# Minibinder design against a Flavobacteriaceae DM13 domain-containing protein

The target was a DM13 domain-containing protein from Flavobacteriaceae; the sequence used may cover only one of its domains. The binder was a 66-residue minibinder built from three helices. Both the structures and the changes in binding described here were computed; nothing was measured in a laboratory.

Target sequence: MKNALKFIVILTTVLFVGCSSDDSTTENDDAVFNSLQANPAPEPRNCESTSPLVGQSSELRFSAIYGISGTVTIVSDCEIEISDFFYNGQGPNISVYAGIDGDFEGGVNMSEPIQGRVFQGETLNLFLPEGASFNDFNSISIWCFEFDVDFSSAFFE

Starting design: NFPEEAKAYKIALMDEMLKKIDKSDPRYQKTLRLKAYFEEQFKKNPSKEDIILLIEFVSEAIKKLA

Structure prediction before any mutation:
């Protein structure tokens, strides 16, 4: 089946970060592939540092199941750094979200989808979307945005 | 047999949810997609560790949909 084989190759390519991007859809079995939704990262930008959270660091809750650990630092009113980031790449439609008091369903996206990519101590620099600020947001999650599942989170006060 | 029993149980649970959810409710399509995702992962011949992770994930997603 050409289309089914094509989908498998495309999905594998997406999971191996830095390969090509190629996307197509056809059937109900492809509903999982169709749920691999575009979730574009916000553009990098410079922000003020007015939030009392700026300069704070918090650990992502360790997840043995997903291999998640890392340190989140609030760099400015719109930027975080995730250092020493580990993640085994499991799960569908995963990206980094910001929330208010752990409400990530009402939160905002900060990254491209990261599922399928294995992280072994990398540093990520991520931005809130335009109009959003760490004067309002105070939580970060490794988040399944399709099924609203929190893989790991960090909180700031 | 644990993998087949666990698979059958989660499929039955999602099928029961689909009987109760109105087809016009957004949760109906999301439950269909979760079931399709679950079934597709078993086609990949997962390891026992991957099956445990998959069941944990689906169990959390079902709690959100219920």
């Amino acid at each position: 089946m050409k289309n089914a084989l094509k989908f498998i190759v495309i999905l594998t390519t997406v999971l191996f970060v830095g390969c090509s991007s190629d996307d197509s859809t056809t059937e109900n079995d492809d509903a999982v592939f169709n749920s691999l939704q575009a979730n574009p990262a916000p553009e990098p930008r410079n922000c003020e540092s007015t939030s009392p959270l700026v300069g704070q660091s918090s650990e992502l809750r360790f997840s043995a199941i997903y291999g998640i650990s890392g340190t989140v630092t609030i760099v400015s009113d719109c930027e975080i750094e995730i250092s020493d980031f580990f993640y085994n790449g499991q799960g569908p439609n995963i990206s980094v979200y910001a929330g208010i008091d752990g409400d990530f369903e009402g939160g905002v996206n900060m990254s491209e989808p990261i599922q399928g990519r294995v992280f072994q101590g990398e540093t990520l620099n991520l931005f809130l979307p335009e109009g959003a600020s760490f004067n309002d947001f105070n939580s970060i999650s490794i988040w399944c945005f399709e099924f609203d599942v929190d893989f790991s989170s960090a909180f700031f006060e | 047999n644990f993998p087949e029993e666990a698979k059958a149980y989660k499929i039955a649970l999602m099928d029961e949810m689909l009987k109760k959810i109105d087809k016009s409710d957004p949760r109906y399509q999301k439950t269909l997609r979760l079931k399709a995702y679950f079934e597709e992962q078993f086609k990949k011949n997962p390891s026992k560790e991957d099956i445990i992770l998959l069941i944990e994930f689906v169990s959390e997603a079902i709690k959100k949909l219920a």

The starting design sat on the target through its second and third helices, while its first helix made no listed contact. On helix 2, Lys30 and Arg33 formed salt bridges with the target's Asp148 and Glu146, Leu34 packed on Phe147, and Tyr37 lay against Pro92. On helix 3, Phe57 filled the centre, touching target residues Pro92, Cys144, Phe147, Val149 and Phe151. Around it, Leu53 met Ile65, Tyr66 and Gln90, Glu60 met Val149, and Ala61 met Phe147. Lys64 paired with Glu105, and its side chain also hydrogen-bonded to the backbone of Asp148. Each mutant below was compared with the incumbent, the best design up to that point.

1. Tyr37→Phe/Glu40→Phe changed two helix 2 positions. Scoring of the pair against the target placed it below the incumbent, a predicted loss, and the starting design was kept. Tyr37 had packed on the target's Pro92, and Glu40 had only grazed Phe33. In the mutant, both new phenylalanines packed on Phe33, and Phe37 kept Pro92. The extra aromatic contact brought no predicted benefit; losing tyrosine's polar hydroxyl may have mattered, but the pose also shifted and the two substitutions were not separated.

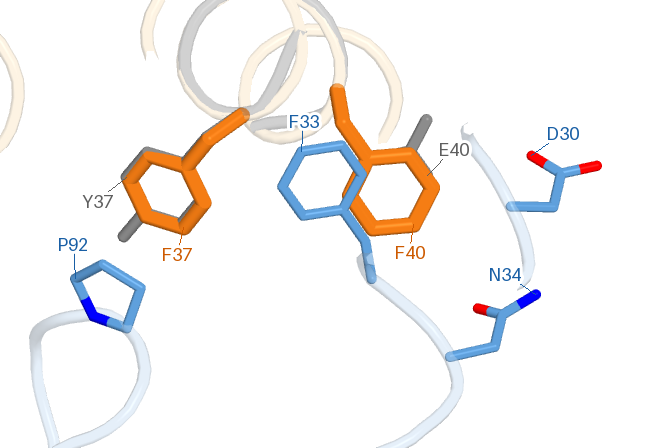
Close-up of Tyr37→Phe/Glu40→Phe near target residues Phe33 and Pro92, with the old side chains in gray, the new ones in orange and the target's residues in blue. In every panel, a dashed line is a polar contact in that particular model; the text follows the consensus of the predictions, so the two can differ.

2. Lys43→His/Leu53→Met paired a helix 2 position with one on helix 3. The variant's predicted binding to the target paralleled the incumbent's, so the starting design stayed in place. Residue 43 had no steady target contact before or after. Leu53 had packed on the target's Ile65, Tyr66 and Gln90; Met53 held Ile65 and Gln90 but not Tyr66. Leucine and methionine are both nonpolar and similar in size, which probably explains the small effect.

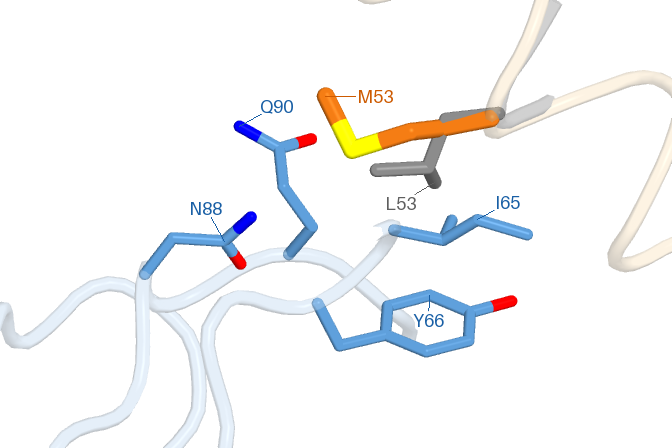
Close-up of Leu53→Met near target residues Ile65, Tyr66 and Gln90.

3. Leu53→Thr/Leu65→Ile changed two positions on helix 3. The predicted outcome was a large gain in binding to the target, and this mutant became the incumbent. Thr53 kept the packing on the target's Ile65, Tyr66 and Gln90, and its side chain added a hydrogen bond to the backbone of Ile65. Ile65 of the binder, where leucine had made no steady contact, now lightly touched the target's Phe147. The new hydrogen bond is a possible reason, but the pose shifted and the shares of the two substitutions are unknown.

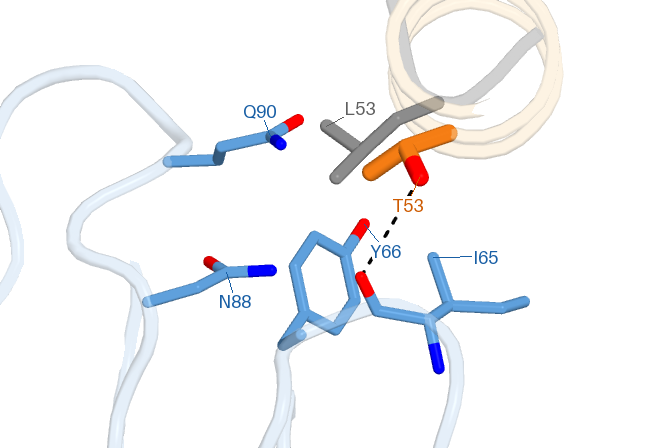
Close-up of Leu53→Thr near target residues Ile65, Tyr66 and Gln90.

4. Ala6→Val/Met17→Leu altered two helix 1 positions. Scoring against the target placed the mutant level with the incumbent, with no real change predicted, and the Thr53/Ile65 design was retained. Neither position had a steady target contact before or after. All four side chains involved are nonpolar, so a small effect is unsurprising this far from the interface.

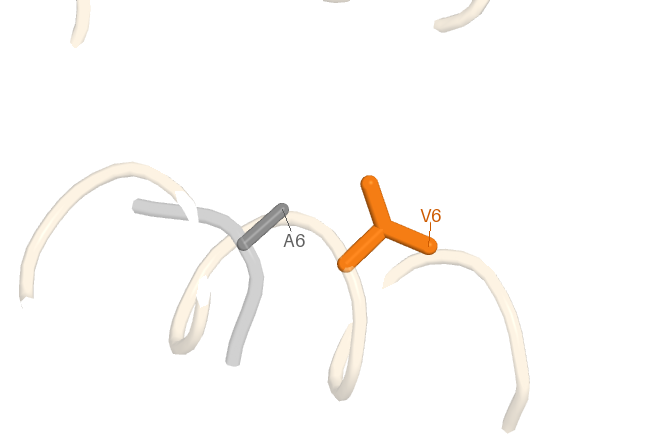
Close-up of Ala6→Val on the binder, with no target residue close enough to be drawn.

5. Glu40→Asn/Asp50→Phe touched helix 2 and the start of helix 3. The variant was predicted to underperform the incumbent, which stayed unchanged. Glu40 had brushed the target's Val32, and Asn40 made no steady contact. Asp50 had hydrogen-bonded to Gln90; Phe50 packed on Ile65 instead. Nearby, Thr53 lost both its hydrogen bond to the backbone of Ile65 and its packing on Gln90. A plausible reason is that phenylalanine's nonpolar side chain could not replace aspartate's hydrogen bond to the polar Gln90.

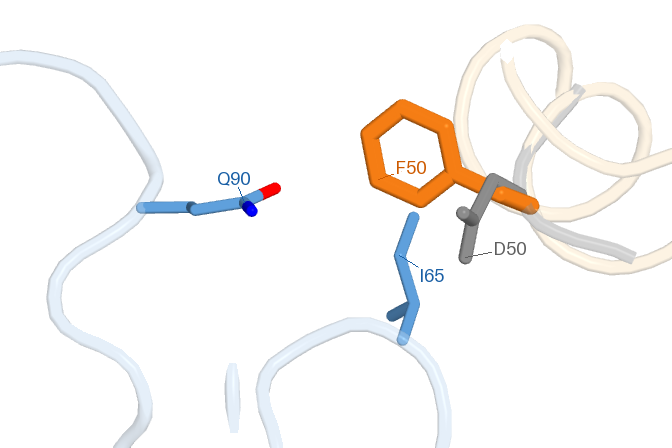
Close-up of Asp50→Phe near target residues Ile65 and Gln90.

6. Asp50→Glu/Glu60→Arg changed two acidic residues on helix 3, the second to a basic one. The predicted outcome was a loss of binding to the target, and the incumbent was kept. Asp50's hydrogen bond to the target's Gln90 gave way to a glancing touch from Glu50. Arg60 still packed on Val149, as Glu60 had. Glutamate carries the same charge as aspartate but is longer, so the extra length may have cost the hydrogen bond. The pose shifted, and the contribution of Arg60 remains open.

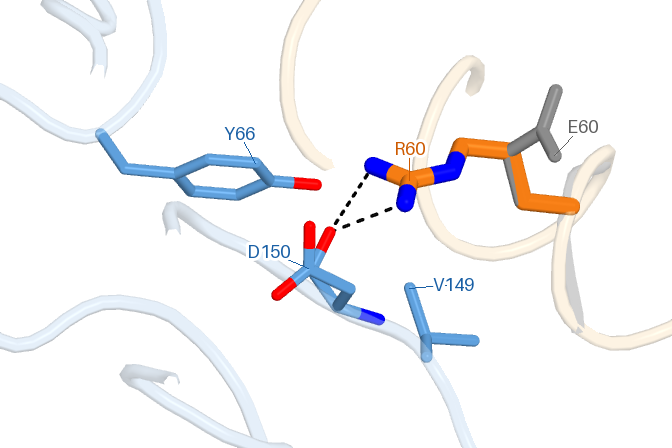
Close-up of Glu60→Arg near target residues Tyr66, Val149 and Asp150.

7. Glu60→Asp/Lys64→Leu changed two charged positions on helix 3. Scoring against the target placed the mutant below the incumbent, a predicted loss, so it was not carried forward. Glu60 had packed on the target's Val149; Asp60 hydrogen-bonded to Tyr66. Lys64 had paired with Glu105 and bonded to the backbone of Asp148, whereas Leu64 packed on Val149. Ala61 also lost its packing on Phe147. Leucine has no charge with which to answer Glu105, which probably hurt, though Asp60 may have contributed too.

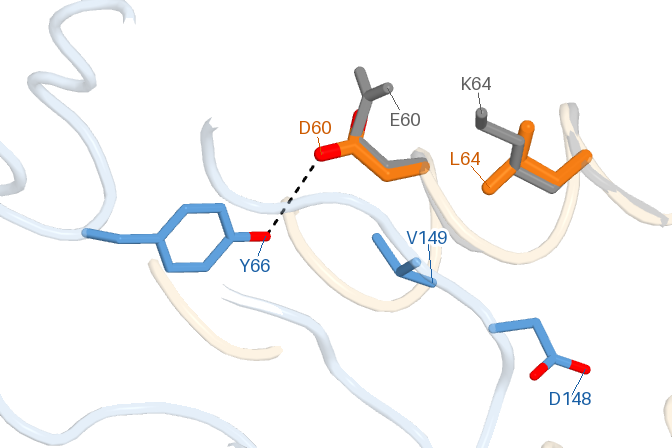
Close-up of Glu60→Asp/Lys64→Leu near target residues Tyr66, Asp148 and Val149.

8. Ile11→Glu/Asn45→Lys placed charged residues on helix 1 and in the loop between helices 2 and 3. The variant was predicted to outperform the incumbent and took its place. Neither position had a steady contact with the target, before or after. The listed contacts therefore do not explain the gain, and it cannot be assigned to either substitution.

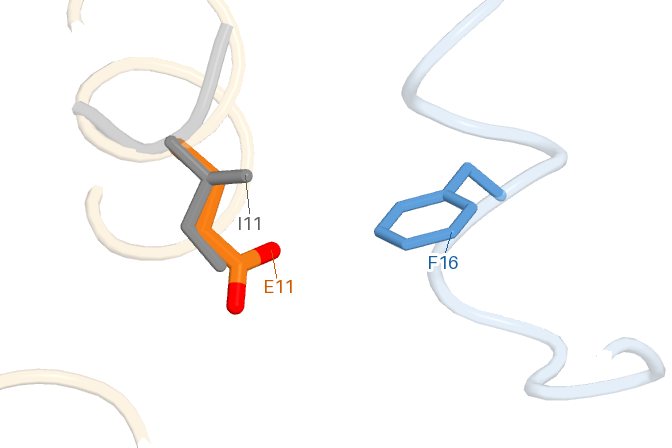
Close-up of Ile11→Glu on the binder, with target residue Phe16 drawn.

9. Ala12→Val/Lys30→Trp combined a helix 1 position with one on helix 2. The predicted outcome was a large loss of binding to the target, and the incumbent stood. Residue 12 made no steady contact either way. Lys30 had packed on the target's Phe147 and paired with Asp148; Trp30 kept only the packing. Arg33 gained a hydrogen bond to the backbone of Asn34, and Tyr37 gained packing on Phe147. Against that, Tyr37 lost Gly91, Thr53 lost its hydrogen bond to Ile65, and Phe57 lost Tyr66. The bulk of tryptophan may have disturbed these neighbours.

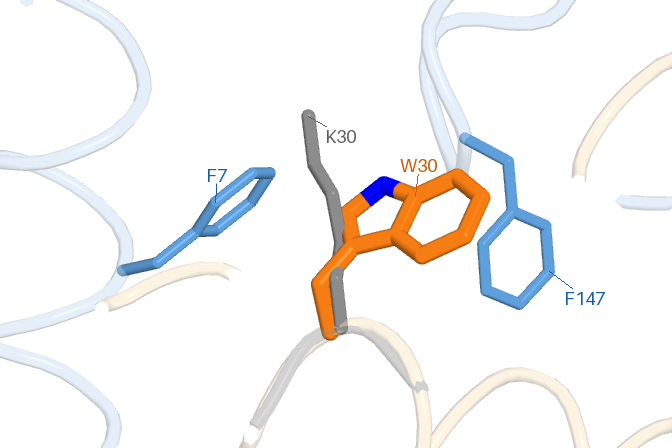
Close-up of Lys30→Trp near target residues Phe7 and Phe147.

10. Arg33→Lys/Glu39→Arg changed two helix 2 positions. Scoring against the target placed the mutant level with the incumbent, a prediction of no real change, and the incumbent was kept. Lys33 preserved both of Arg33's contacts, the salt bridge with the target's Glu146 and the packing on Phe147. Residue 39 had no steady contact in either form. The shared positive charge of arginine and lysine likely accounts for the similar result.

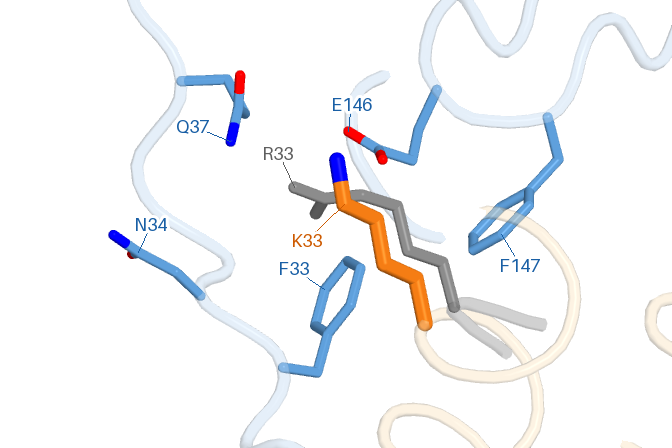
Close-up of Arg33→Lys near target residues Phe33, Glu146 and Phe147.

11. Arg33→Asp/Thr53→Pro changed one contact position on each of helices 2 and 3. The variant's predicted binding fell far short of the incumbent's, and the incumbent remained. Asp33 still packed on the target's Phe147, but it put a negative charge close to Glu146, where Arg33 had formed a salt bridge. Pro53 kept Ile65 and Tyr66 while losing Gln90 and the hydrogen bond to the backbone of Ile65. Tyr37 lost Gly91, and Phe57 lost Tyr66. Repulsion between like charges is a likely factor, though its share cannot be separated from that of Pro53.

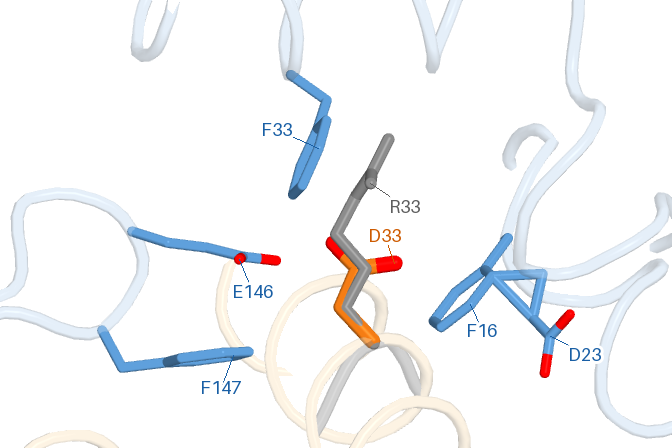
Close-up of Arg33→Asp near target residues Glu146 and Phe147.

12. Tyr37→Met/Ala61→Val altered two positions that faced the target, on helices 2 and 3. The predicted outcome was a large loss of binding to the target, so the incumbent was retained. Tyr37 had packed on Phe33, Gly91 and Pro92; Met37 kept only Phe33. Val61 still packed on Phe147, as Ala61 had. Thr53 lost its hydrogen bond to Ile65, and Phe57 lost Tyr66. Methionine lacks tyrosine's aromatic ring and hydroxyl, which may explain the lost contacts, but the added bulk at residue 61 was not tested alone.

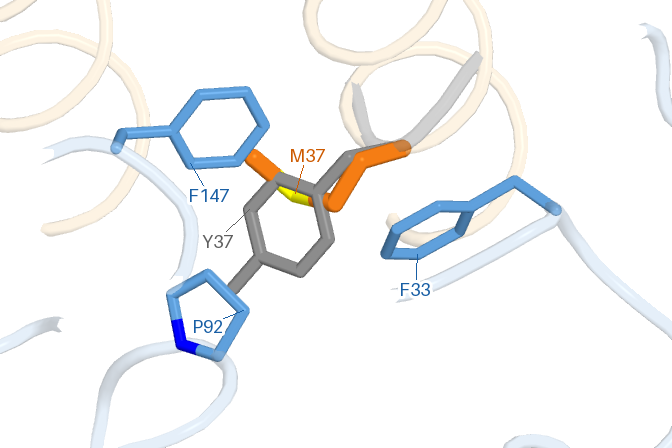
Close-up of Tyr37→Met near target residues Phe33, Pro92 and Phe147.

13. Glu4→Ile/Ile65→Met joined a helix 1 position to one near the end of helix 3. Scoring against the target placed the mutant below the incumbent, a predicted loss, and the incumbent was kept. Residue 4 had no steady contact before or after. The binder's Ile65 had lightly touched the target's Phe147, and Met65 made no steady contact. The loss of so slight a touch hardly explains the result, and the pose shifted as well.

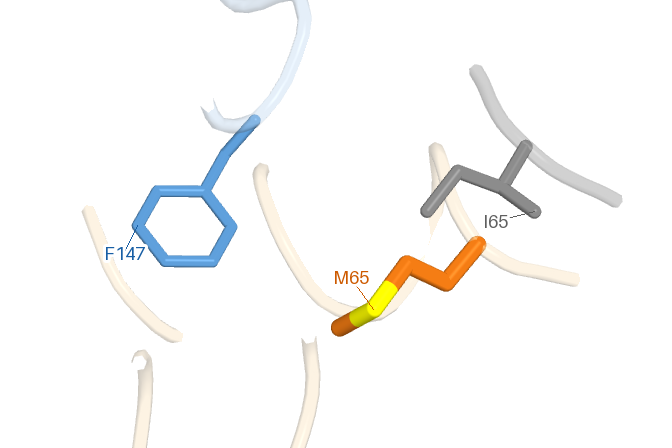
Close-up of the binder's Ile65→Met near target residue Phe147.

14. Lys19→Arg/Thr53→Ile paired a helix 1 position with one on helix 3. The variant's predicted binding paralleled that of the incumbent, which was not replaced. Residue 19 made no steady contact in either form. Ile53 gave up Thr53's hydrogen bond to the backbone of Ile65 but still packed on the target's Ile65, Tyr66 and Gln90. Retained packing may have offset the lost hydrogen bond, which therefore does not look essential.

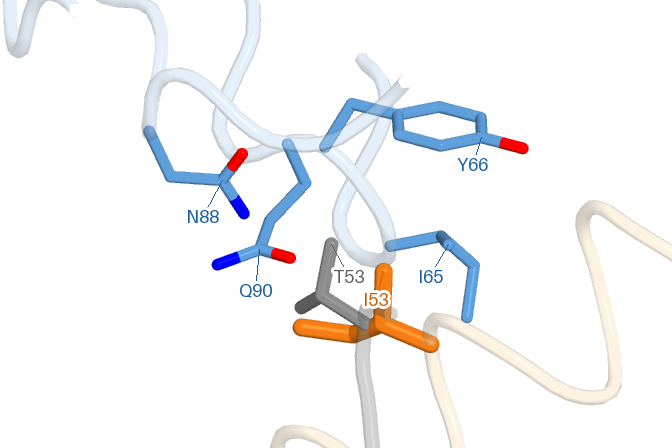
Close-up of Thr53→Ile near target residues Ile65, Tyr66 and Gln90.

15. Glu16→Phe/Lys30→Trp brought tryptophan back to residue 30, this time with a helix 1 partner. The predicted outcome was a large loss of binding to the target, and the incumbent was kept. Phe16, like Glu16, had no steady contact. Trp30 packed on the target's Phe147 but lost the salt bridge with Asp148. Phe57 lost Tyr66, and Ala61 lost Phe147. Tryptophan has no charge to pair with Asp148, a plausible part of the cost, and the same substitution had fared just as poorly beside Val12.

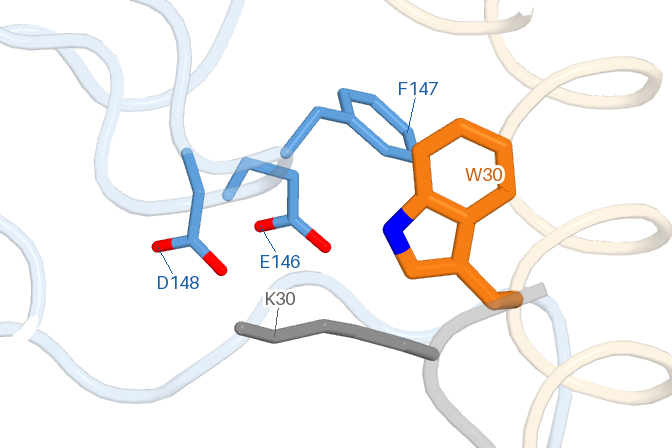
Close-up of Lys30→Trp near target residues Glu146, Phe147 and Asp148.

16. Glu4→Phe/Thr53→Leu again combined helix 1 with helix 3. Scoring against the target placed the mutant far below the incumbent, a large predicted loss, and nothing was carried forward. Residue 4 made no steady contact before or after. Leu53 packed only on the target's Ile65, losing Tyr66, Gln90 and the hydrogen bond to the backbone of Ile65. Glu56 also lost Ile65, and Phe57 lost Tyr66. Leucine's nonpolar side chain could not replace that hydrogen bond, but the broader loss of packing probably weighed more.

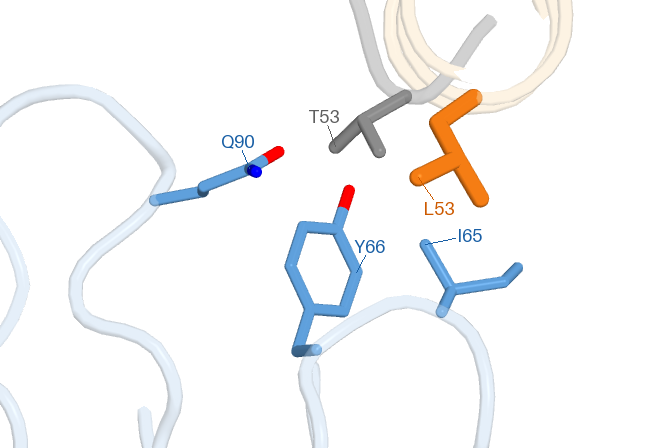
Close-up of Thr53→Leu near target residues Ile65, Tyr66 and Gln90.

17. Glu39→Leu/Glu56→Val replaced an acidic residue with a nonpolar one on each of helices 2 and 3. The variant was predicted to outperform the incumbent and became the new one. Residue 39 had no steady contact in either form. Val56 packed on the target's Ile65, as Glu56 had, while Arg33 lost its packing on Phe147. A nonpolar valine should suit a nonpolar isoleucine better than a charged glutamate does, a likely contribution, although Leu39 was never tested apart from it.

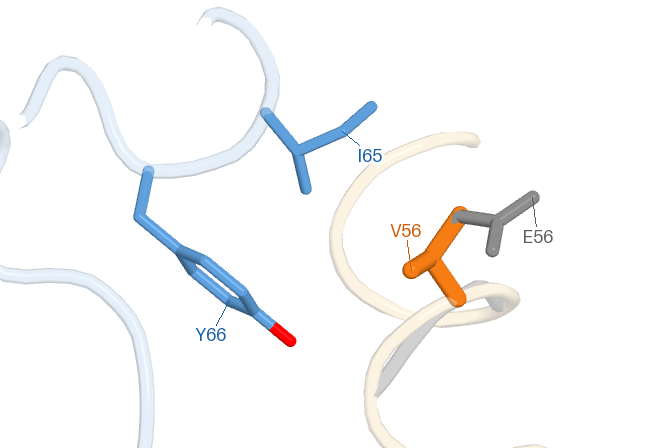
Close-up of Glu56→Val near target residues Ile65 and Tyr66.

18. Lys30→Tyr/Lys45→Tyr put tyrosine on helix 2 and in the loop after it. The predicted outcome was a loss of binding to the target, and the incumbent was kept. Lys30 had packed on the target's Phe147; Tyr30 did the same and added a hydrogen bond to its backbone. Residue 45 made no steady contact. Arg33 and Tyr37 gained Phe147, and Ala36 gained Phe33. Tyr37, however, lost its packing on Gly91 and its hydrogen bond to that residue's backbone, and Thr53 lost its bond to Ile65. The larger aromatic side chain may have displaced these neighbours.

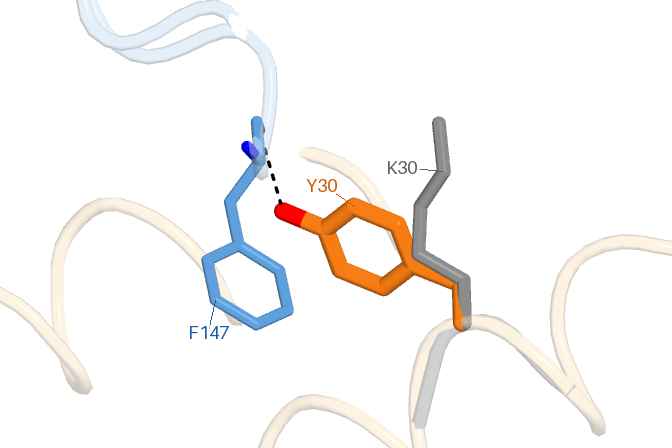
Close-up of Lys30→Tyr near target residue Phe147.

The best design overall was therefore the Leu39/Val56 mutant, which also carried Glu11, Lys45, Thr53 and Ile65 from earlier rounds. It was predicted to bind far better than the starting design, and its modelled interface was a confident one.

Final design: NFPEEAKAYKEALMDEMLKKIDKSDPRYQKTLRLKAYFLEQFKKKPSKEDIITLIVFVSEAIKKIA

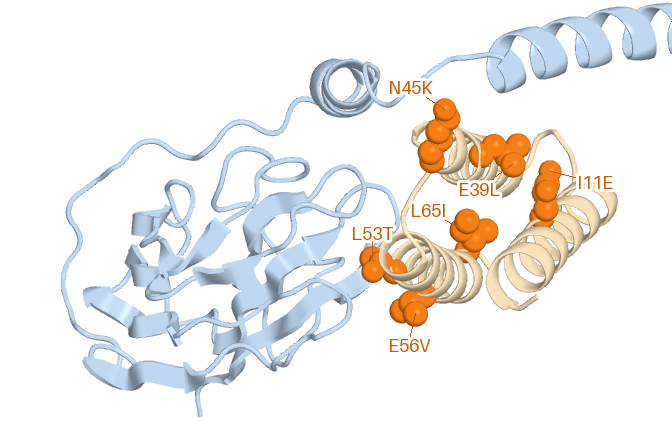
The whole final complex, with the target in pale blue, the binder in pale orange and the side chains that differ from the start as orange spheres.

**What this target wants from a binder**

The predictions favor a binder that lays two helices across the target, with a nonpolar centre and charges matched at the edges. Phe57 and Leu34 formed that centre in the final model, but neither was ever varied, so their importance is inferred from contacts alone. Residue 37 favored tyrosine, which reached the target's Phe33, Gly91 and Pro92; the mutants with phenylalanine or methionine there were both predicted to be worse, each alongside a second substitution.

At the edges, residue 33 wants a positive charge facing Glu146: lysine served as well as arginine, while the mutant with aspartate fared far worse. Residue 30 favored lysine over tryptophan or tyrosine, even though its salt bridge with Asp148 was absent from the final model. Lysine at residue 64 suits Glu105, and aspartate at residue 50 was favored over phenylalanine or glutamate, though both lessons rest on paired substitutions.

Residue 53 needs a side chain that stays packed on Ile65, Tyr66 and Gln90. Threonine and isoleucine scored alike there, whereas the mutants with proline or leucine in threonine's place lost contacts and fell far behind. Valine at residue 56 is a reasonable match for Ile65. What to avoid is a negative charge near Glu146, large aromatics at residue 30, and any gain in one contact that pulls Tyr37 or residue 53 off its neighbours. Finally, the gain seen with Glu11 and Lys45 shows that positions away from the interface can matter in these predictions for reasons the contacts do not reveal.